A tryptophan on a loop, with its broad aromatic ring, is the most distinctive residue of this site on a low molecular weight protein-tyrosine-phosphatase from Tepidiphilus. Nonpolar side chains and several arginines also line the site.

Target sequence: MSLPFHSLLTVCTGNICRSPAAEALLRARLPQTFRVGSAGLGALVGQSMDETTRRVMQRRTGVDHPNHRAQQLVEPILRAFELILVAEAAQRDEILGRWPFVRGRVFLITQWTDRSDVIDPYRQPEEIHEQCLIQVETAVESWASRLGVK

The starting design is a helical minibinder of 70 residues: MTDPGDISREEFKTRLGRRLDALPGLSDEELEELRRDVLENVKDDPEYEEAVEEVFERKKARREARRRAA

Computed backbone of the complex, before any changes:
Amino acid sequence: MSLPFHSLLTVCTGNICRSPAAEALLRARLPQTFRVGSAGLGALVGQSMDETTRRVMQRRTGVDHPNHRAQQLVEPILRAFELILVAEAAQRDEILGRWPFVRGRVFLITQWTDRSDVIDPYRQPEEIHEQCLIQVETAVESWASRLGVK
Amino acid sequence: MTDPGDISREEFKTRLGRRLDALPGLSDEELEELRRDVLENVKDDPEYEEAVEEVFERKKARREARRRAA
């Protein structure tokens, strides 16, 4: 059984700031043939997107994610996506150590920009959420280019 | 004891090749960076290292051939 090749899962810790922002922006930027989801390594299961992150994302991009509900990263979710995009290098290392079957499928969100960790804005001032969104917006555009999307 | 999460060498090669085909916008330098990243992910397994090298060599050759034909 082959995975959908146009499928991306974004991952951070809580799945309420960085990964749902990346998910929403990827979904908005890529053709509908791409399947996009998100999950967290220590998810705040059932919570909606962080209000400050959501407000900043909407203000900067016009994109909203009102129906997001945080979900825990588990093996069935990992198996459902071809490309796994993580907010931090440590998260990549954790996923590879726990689920070796994803070898070669795990990338940084910032893989094609500067390979830095995406700053965690949770419970931080709005300026930090803006820095986070700038990183994610830039990263999303870099992914669209490498995926051959104009 | 067999790890139930592992895939065969040939299945790994097939999926890696399809993944590279899904990223047509990589520069040559980015393709090389990806090769190094994937090798690091499999560095403890010589058979998987060899599989990675085969897939990337084939991909580089196909890209070069397309550039000459264009």

Every structure and binding effect described here is computed, and none has been measured. Each design makes one edit to the binder and is compared with the working design, the best so far.

## Design 1: position 23

What does alanine in place of Leu23 do?

Prediction: The binder is far less likely to bind, by the model. The loop leucine rests against the target's Arg146 and Leu147. With alanine no reliable binding arrangement emerges, suggesting that a methyl group is too small to anchor this loop. Leucine stays.

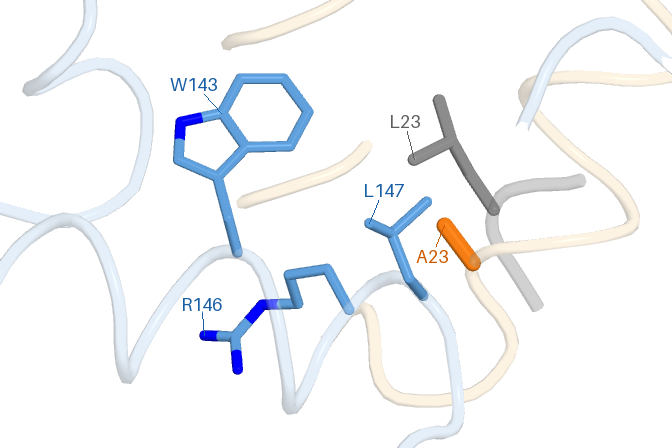
Alanine in place of Leu23 near Trp143, Arg146 and Leu147, with the old side chain gray, the new one orange and target residues blue. Here and below, any dashes link polar atoms that lie close in one sampled model; some don't hold up in repeat predictions, and the text doesn't count them.

## Design 2: position 19

How does lysine in place of Arg19 fare?

Prediction: Predicted affinity is much lower. From the first helix, arginine forms a salt bridge with the target's Glu82, hydrogen bonds to the Gly104 backbone and lies against Leu83, Arg105 and Phe107. With lysine the model cannot place the binder confidently, so keeping the charge appears insufficient. The edit is dropped.

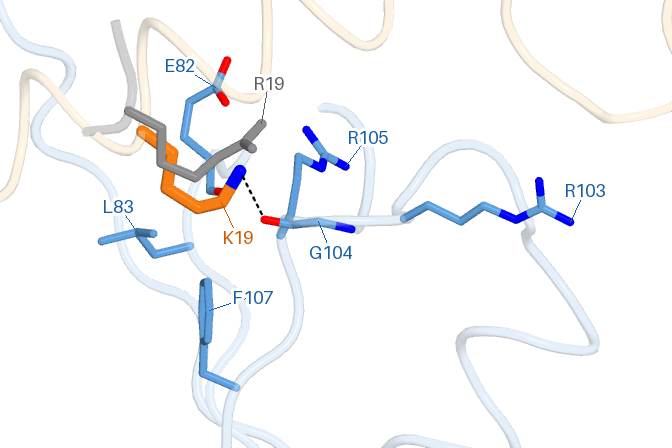
Lysine in place of Arg19, with the target's Glu82, Arg105 and Phe107.

## Design 3: position 19

What about isoleucine in place of Arg19?

Prediction: Predicted affinity increases. Isoleucine gives up the salt bridge and hydrogen bond, and nestles against the target's Phe5 and Arg105. It may benefit from fitting a compact, nonpolar group there while removing a positive charge beside Arg105. Elsewhere, the binder's Arg15 loses its salt bridge to Glu82 and its Asn41 loses a hydrogen bond to Gly104, while its Gly5 gains a backbone bond to Phe101. Ile19 joins the working design.

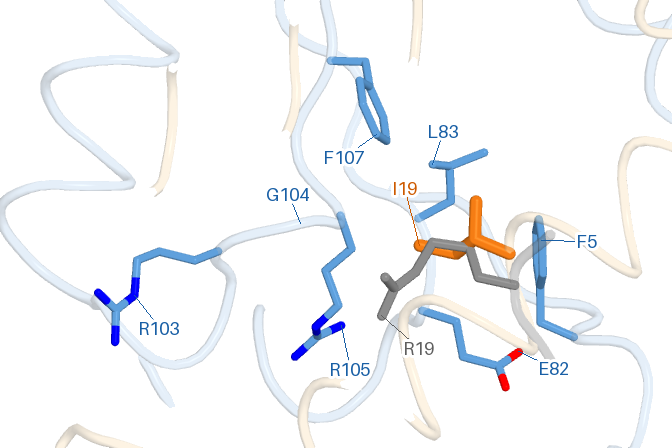
Isoleucine in place of Arg19, with the target's Phe5, Glu82 and Arg105.

## Design 4: position 41

What follows from glutamine in place of Asn41?

Prediction: The predicted effect is positive. Asparagine, on the second helix, touches the target's Leu96. Glutamine keeps that contact and adds hydrogen bonds to the backbone of Gly104 and Val106, probably because its extra methylene brings the amide within reach. The binder's Phe12 and Tyr48 lose their packing against the target's Arg103. Gln41 is carried forward with Ile19.

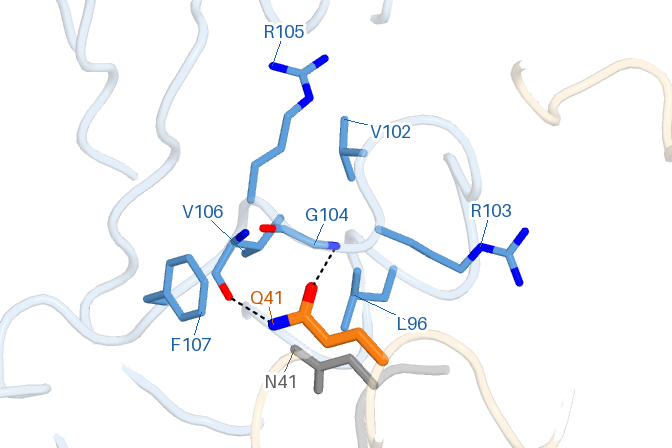
Glutamine in place of Asn41, with the target's Leu96, Gly104 and Val106.

## Design 5: position 41

How does leucine in place of Gln41 compare?

Prediction: This design is far inferior by the score. Leucine cannot make glutamine's hydrogen bonds and only grazes the target's Leu96, Arg103 and Gly104. The binder's Leu34 and Val38 also lose contact with the target's Trp112 and Phe107, respectively. The amide seems to help seat the helix, and glutamine stays.

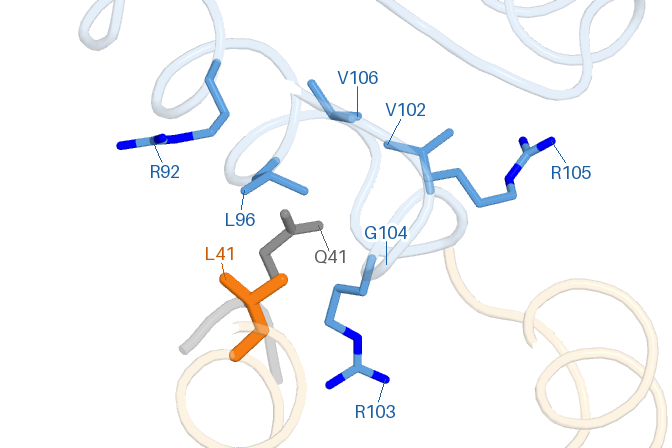
Leucine in place of Gln41, with the target's Leu96, Arg103 and Gly104.

## Design 6: position 7

Does valine in place of Ile7 matter?

Prediction: Predicted affinity is essentially unchanged. Either residue, in the loop before the first helix, only brushes the target's Phe101, so a smaller side chain probably has little to lose. Isoleucine remains.

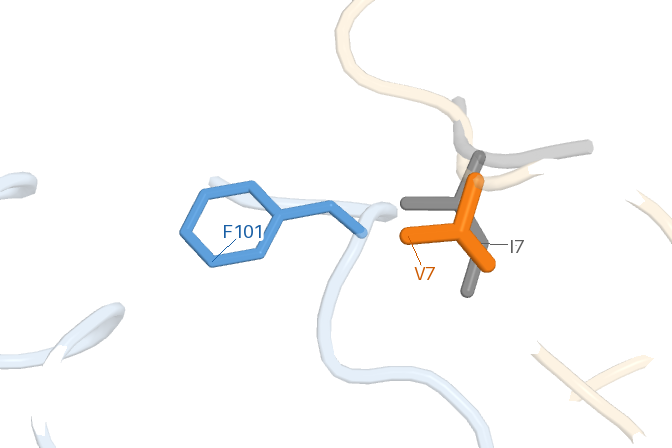
Valine in place of Ile7, near the target's Phe101.

## Design 7: position 6

What happens with leucine in place of Asp6?

Prediction: The predicted effect is neutral. This loop aspartate skims the target's Pro100 and Arg103, while leucine makes no lasting contact. The negative charge appears to contribute little, and the edit is not kept.

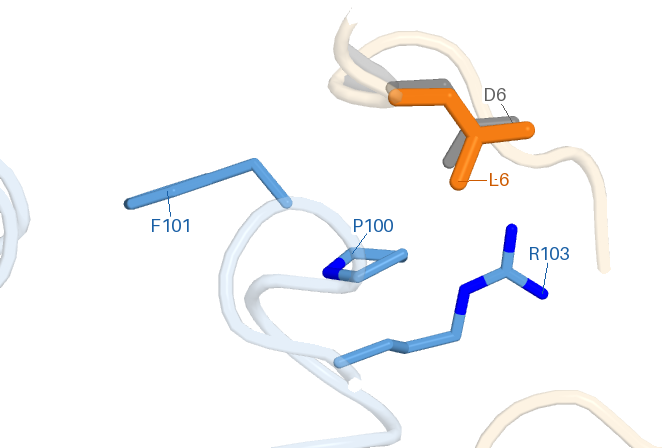
Leucine in place of Asp6, near the target's Pro100, Phe101 and Arg103.

## Design 8: position 23

What is the effect of tyrosine in place of Leu23?

Prediction: Predicted affinity decreases sharply. In the working design, leucine fits against the target's Trp143, Arg146 and Leu147. Tyrosine still meets Trp143 and Leu147 but loses Arg146, and the binder's Gly25 loses its backbone hydrogen bond to that arginine. The long ring may push the loop out of position. Taken with alanine, this suggests a narrow size preference, and leucine stays.

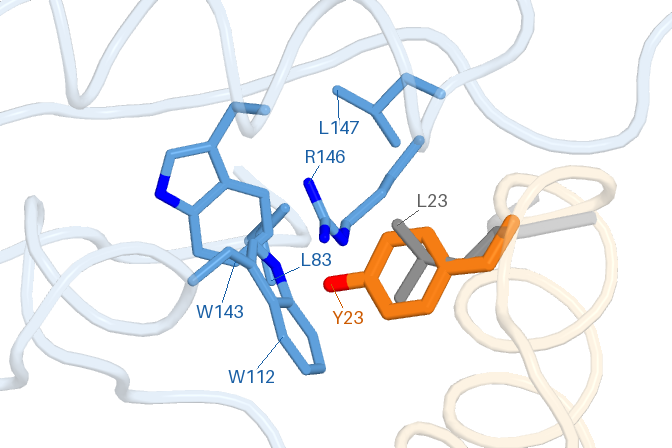
Tyrosine in place of Leu23, with the target's Trp143, Arg146 and Leu147.

## Design 9: position 15

How does aspartate in place of Arg15 fare?

Prediction: The binder is about as likely to bind, by the model. Arginine, on the first helix, sits near the like charge of the target's Arg105. Aspartate removes that pairing and touches Arg105, but forms no salt bridge, which may explain why reversing the charge achieves so little. Arginine remains.

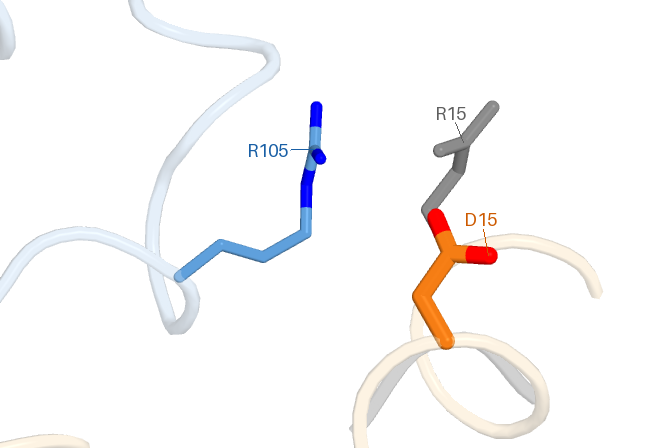
Aspartate in place of Arg15, beside the target's Arg105.

## Design 10: position 26

What does isoleucine in place of Leu26 change?

Prediction: The two designs are level by the score. Both side chains reach from the loop to the target's Trp112 and Arg146. Being equally large and nonpolar, they presumably cover this surface similarly. Leucine is retained.

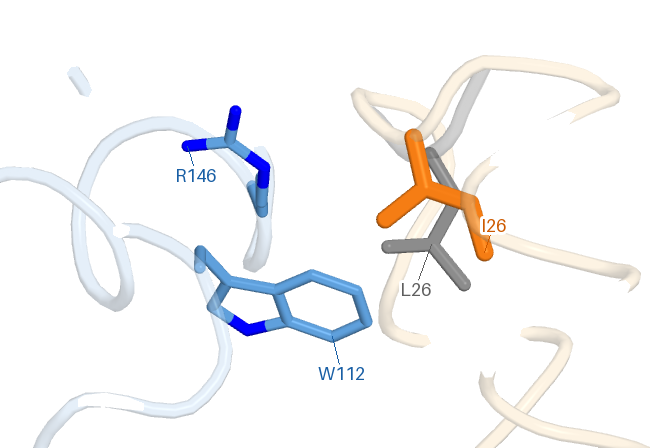
Isoleucine in place of Leu26, with the target's Trp112 and Arg146.

## Design 11: position 41

What comes of proline in place of Gln41?

Prediction: Predicted affinity is lower. Proline lies against the target's Leu96 and Arg103 but forfeits the hydrogen bonds to Gly104 and Val106. As with leucine, the missing amide is a likely cause. Proline can also strain a helix, although the predicted loss is smaller than with leucine. Glutamine stays.

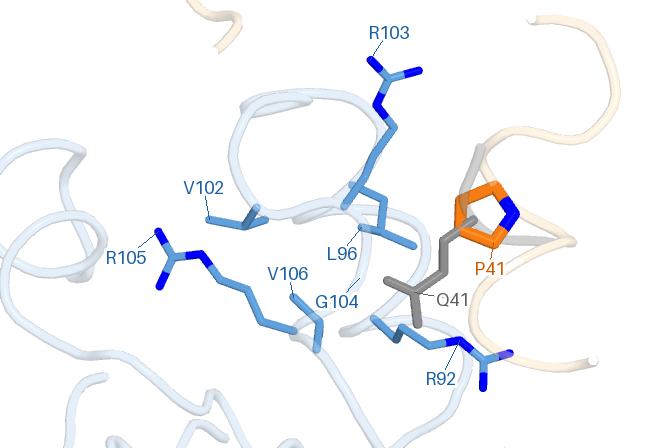
Proline in place of Gln41, with the target's Leu96, Arg103, Gly104 and Val106.

## Design 12: position 7

How does leucine in place of Ile7 compare?

Prediction: Predicted affinity holds steady. Leucine has the same faint contact with the target's Phe101, so branching seems unimportant here. Elsewhere, the binder's Ile19 shifts from the target's Phe5 to Leu83 at no evident cost. The edit is not adopted.

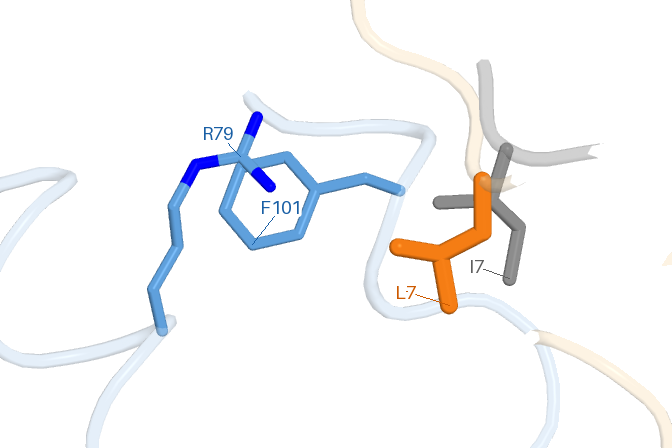
Leucine in place of Ile7, near the target's Arg79 and Phe101.

## Design 13: position 19

What does tyrosine in place of Ile19 do?

Prediction: The predicted effect is negative. Tyrosine trades isoleucine's contacts with the target's Phe5 and Arg105 for Leu83, Phe107 and a hydrogen bond to the Gly104 backbone. These resemble the contacts of the original arginine, which also trails isoleucine. A compact side chain may fit better, though the contacts alone do not explain the loss. Isoleucine stays.

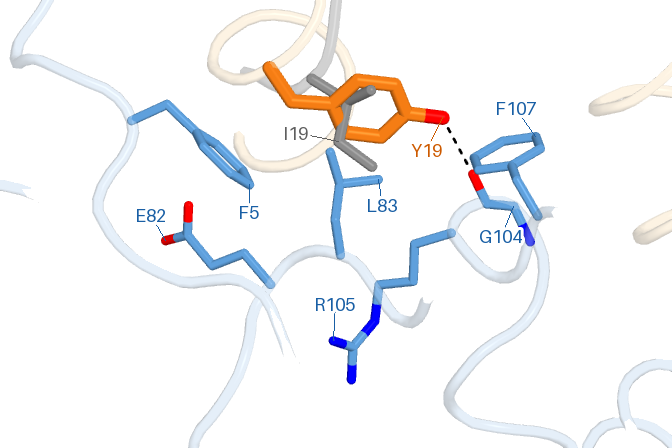
Tyrosine in place of Ile19, with the target's Phe5, Leu83, Gly104 and Phe107.

## Design 14: position 21

Does threonine in place of Asp21 make a difference?

Prediction: The design is comparable by the score. Neither residue at this first-helix position keeps contact with the target. The binder's neighboring Ala22 gains a backbone hydrogen bond to the target's Gly148, without apparent benefit. Aspartate remains.

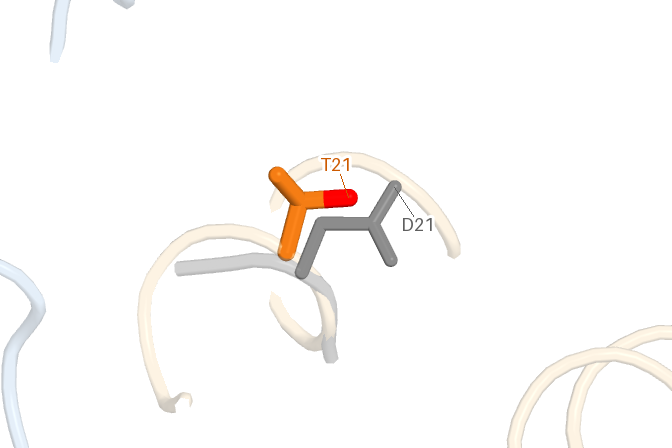
Threonine in place of Asp21, with no target residue close enough to be drawn.

## Design 15: position 25

What follows from glutamate in place of Gly25?

Prediction: Predicted affinity hardly moves. The loop glycine's backbone hydrogen bond to the target's Arg146 disappears, and glutamate finds no steady partner. That bond therefore seems dispensable, and its loss alone is unlikely to explain the result with tyrosine at position 23. Glycine is retained.

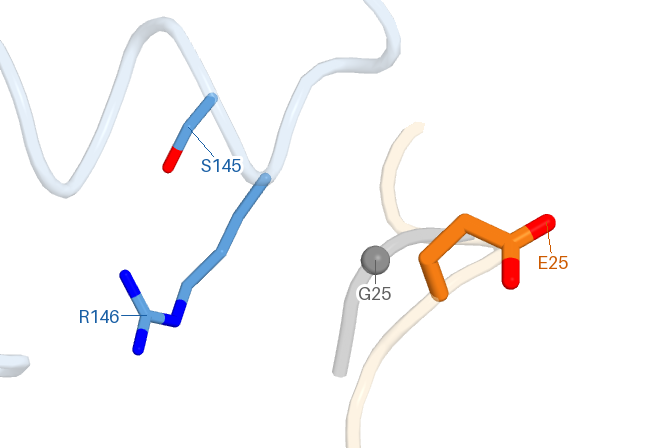
Glutamate in place of Gly25, near the target's Ser145 and Arg146.

## Design 16: position 6

What about serine in place of Asp6?

Prediction: The model finds binding about equally likely. Serine swaps glancing contacts with the target's Pro100 and Arg103 for an equally light one with Phe101. As with leucine, the position seems too peripheral to matter. Aspartate remains.

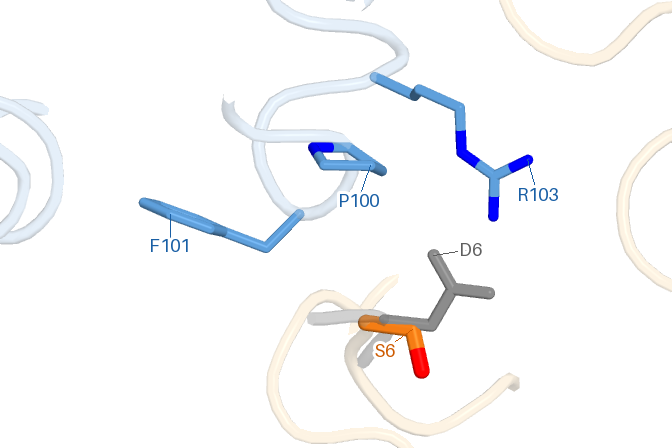
Serine in place of Asp6, near the target's Pro100, Phe101 and Arg103.

## Design 17: position 7

How does methionine in place of Ile7 fare?

Prediction: The predicted effect is negligible. The longer, flexible side chain reaches the target's Arg105 as well as Phe101, but only brushes them. Like the other residues tried here, it probably buries too little surface to count. Isoleucine stays.

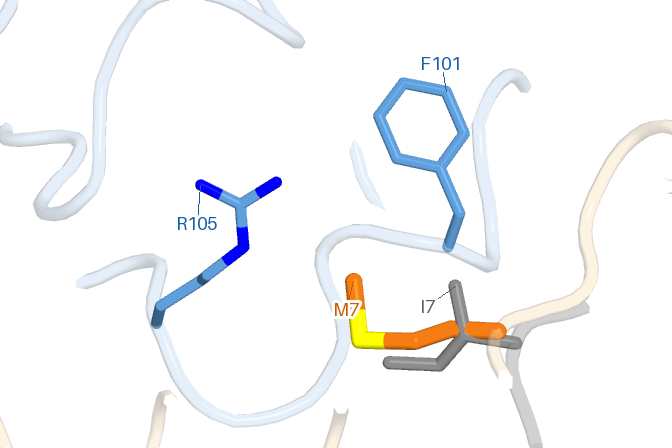
Methionine in place of Ile7, near the target's Phe101 and Arg105.

## Design 18: position 37

What happens with alanine in place of Asp37?

Prediction: Predicted affinity is about the same. From the second helix, aspartate hydrogen bonds to the target's Gln111 and forms a salt bridge with Arg115. Alanine loses both and settles against Phe107. The new nonpolar contact may compensate, or the polar pairs may gain little over contact with water. Aspartate is retained.

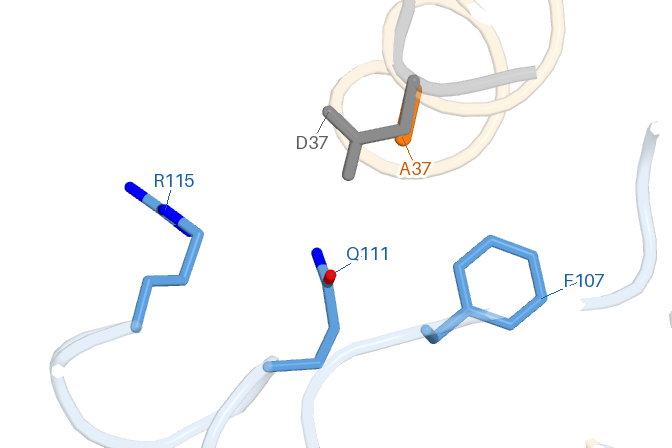
Alanine in place of Asp37, with the target's Phe107, Gln111 and Arg115.

## Design 19: position 12

What is the effect of histidine in place of Phe12?

Prediction: The binder is less likely to bind, by the model. Phenylalanine, on the first helix, only grazes the target's Arg103 and Gly104, whereas histidine hydrogen bonds to the Arg103 backbone. These contacts do not explain the decline; the nonpolar ring may instead support the binder's own fold. Phenylalanine stays.

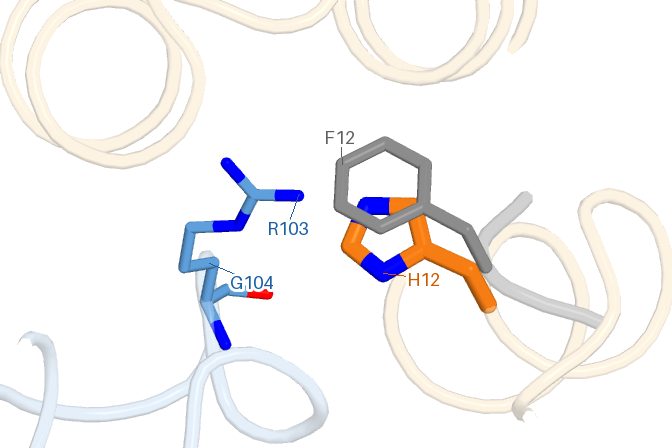
Histidine in place of Phe12, with the target's Arg103 and Gly104.

## The resulting binder

The best design overall is design 4, with isoleucine in place of Arg19 and glutamine in place of Asn41. It is far superior to the start by the score, and its interface is modelled with confidence.

Final sequence: MTDPGDISREEFKTRLGRILDALPGLSDEELEELRRDVLEQVKDDPEYEEAVEEVFERKKARREARRRAA

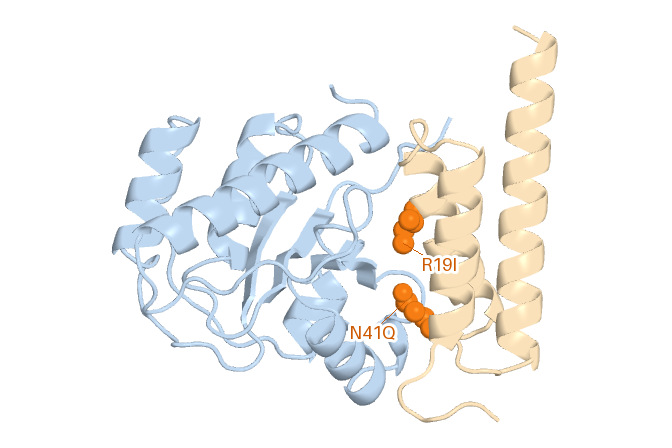
The whole final complex, with the target pale blue, the binder pale orange and the side chains that differ from the start as orange spheres.

## What this target wants

The predictions favor three features of the binder. Position 23 calls for leucine against the target's Trp143, Arg146 and Leu147. Position 19 does best with compact, nonpolar isoleucine near the target's Phe5 and Arg105. Position 41 calls for glutamine, whose amide reaches the target's backbone at Gly104 and Val106.

Around these, the binder's Leu26, Leu34 and Val38 cover the target's Trp112 and Phe107, and its Arg18, Glu30 and Asp45 pair with Glu82, Arg146 and Arg103, respectively. Of this group only Leu26 is varied, and isoleucine serves equally well. Binder positions 6, 7, 15, 21, 25 and 37 also tolerate the edits tried.

The predictions argue against alanine or tyrosine at position 23, lysine or tyrosine at 19, leucine or proline at 41, and histidine at 12. They favor side chains that fit their spot, with polar groups where the target offers a well-placed partner, since an added hydrogen bond does not by itself raise predicted affinity.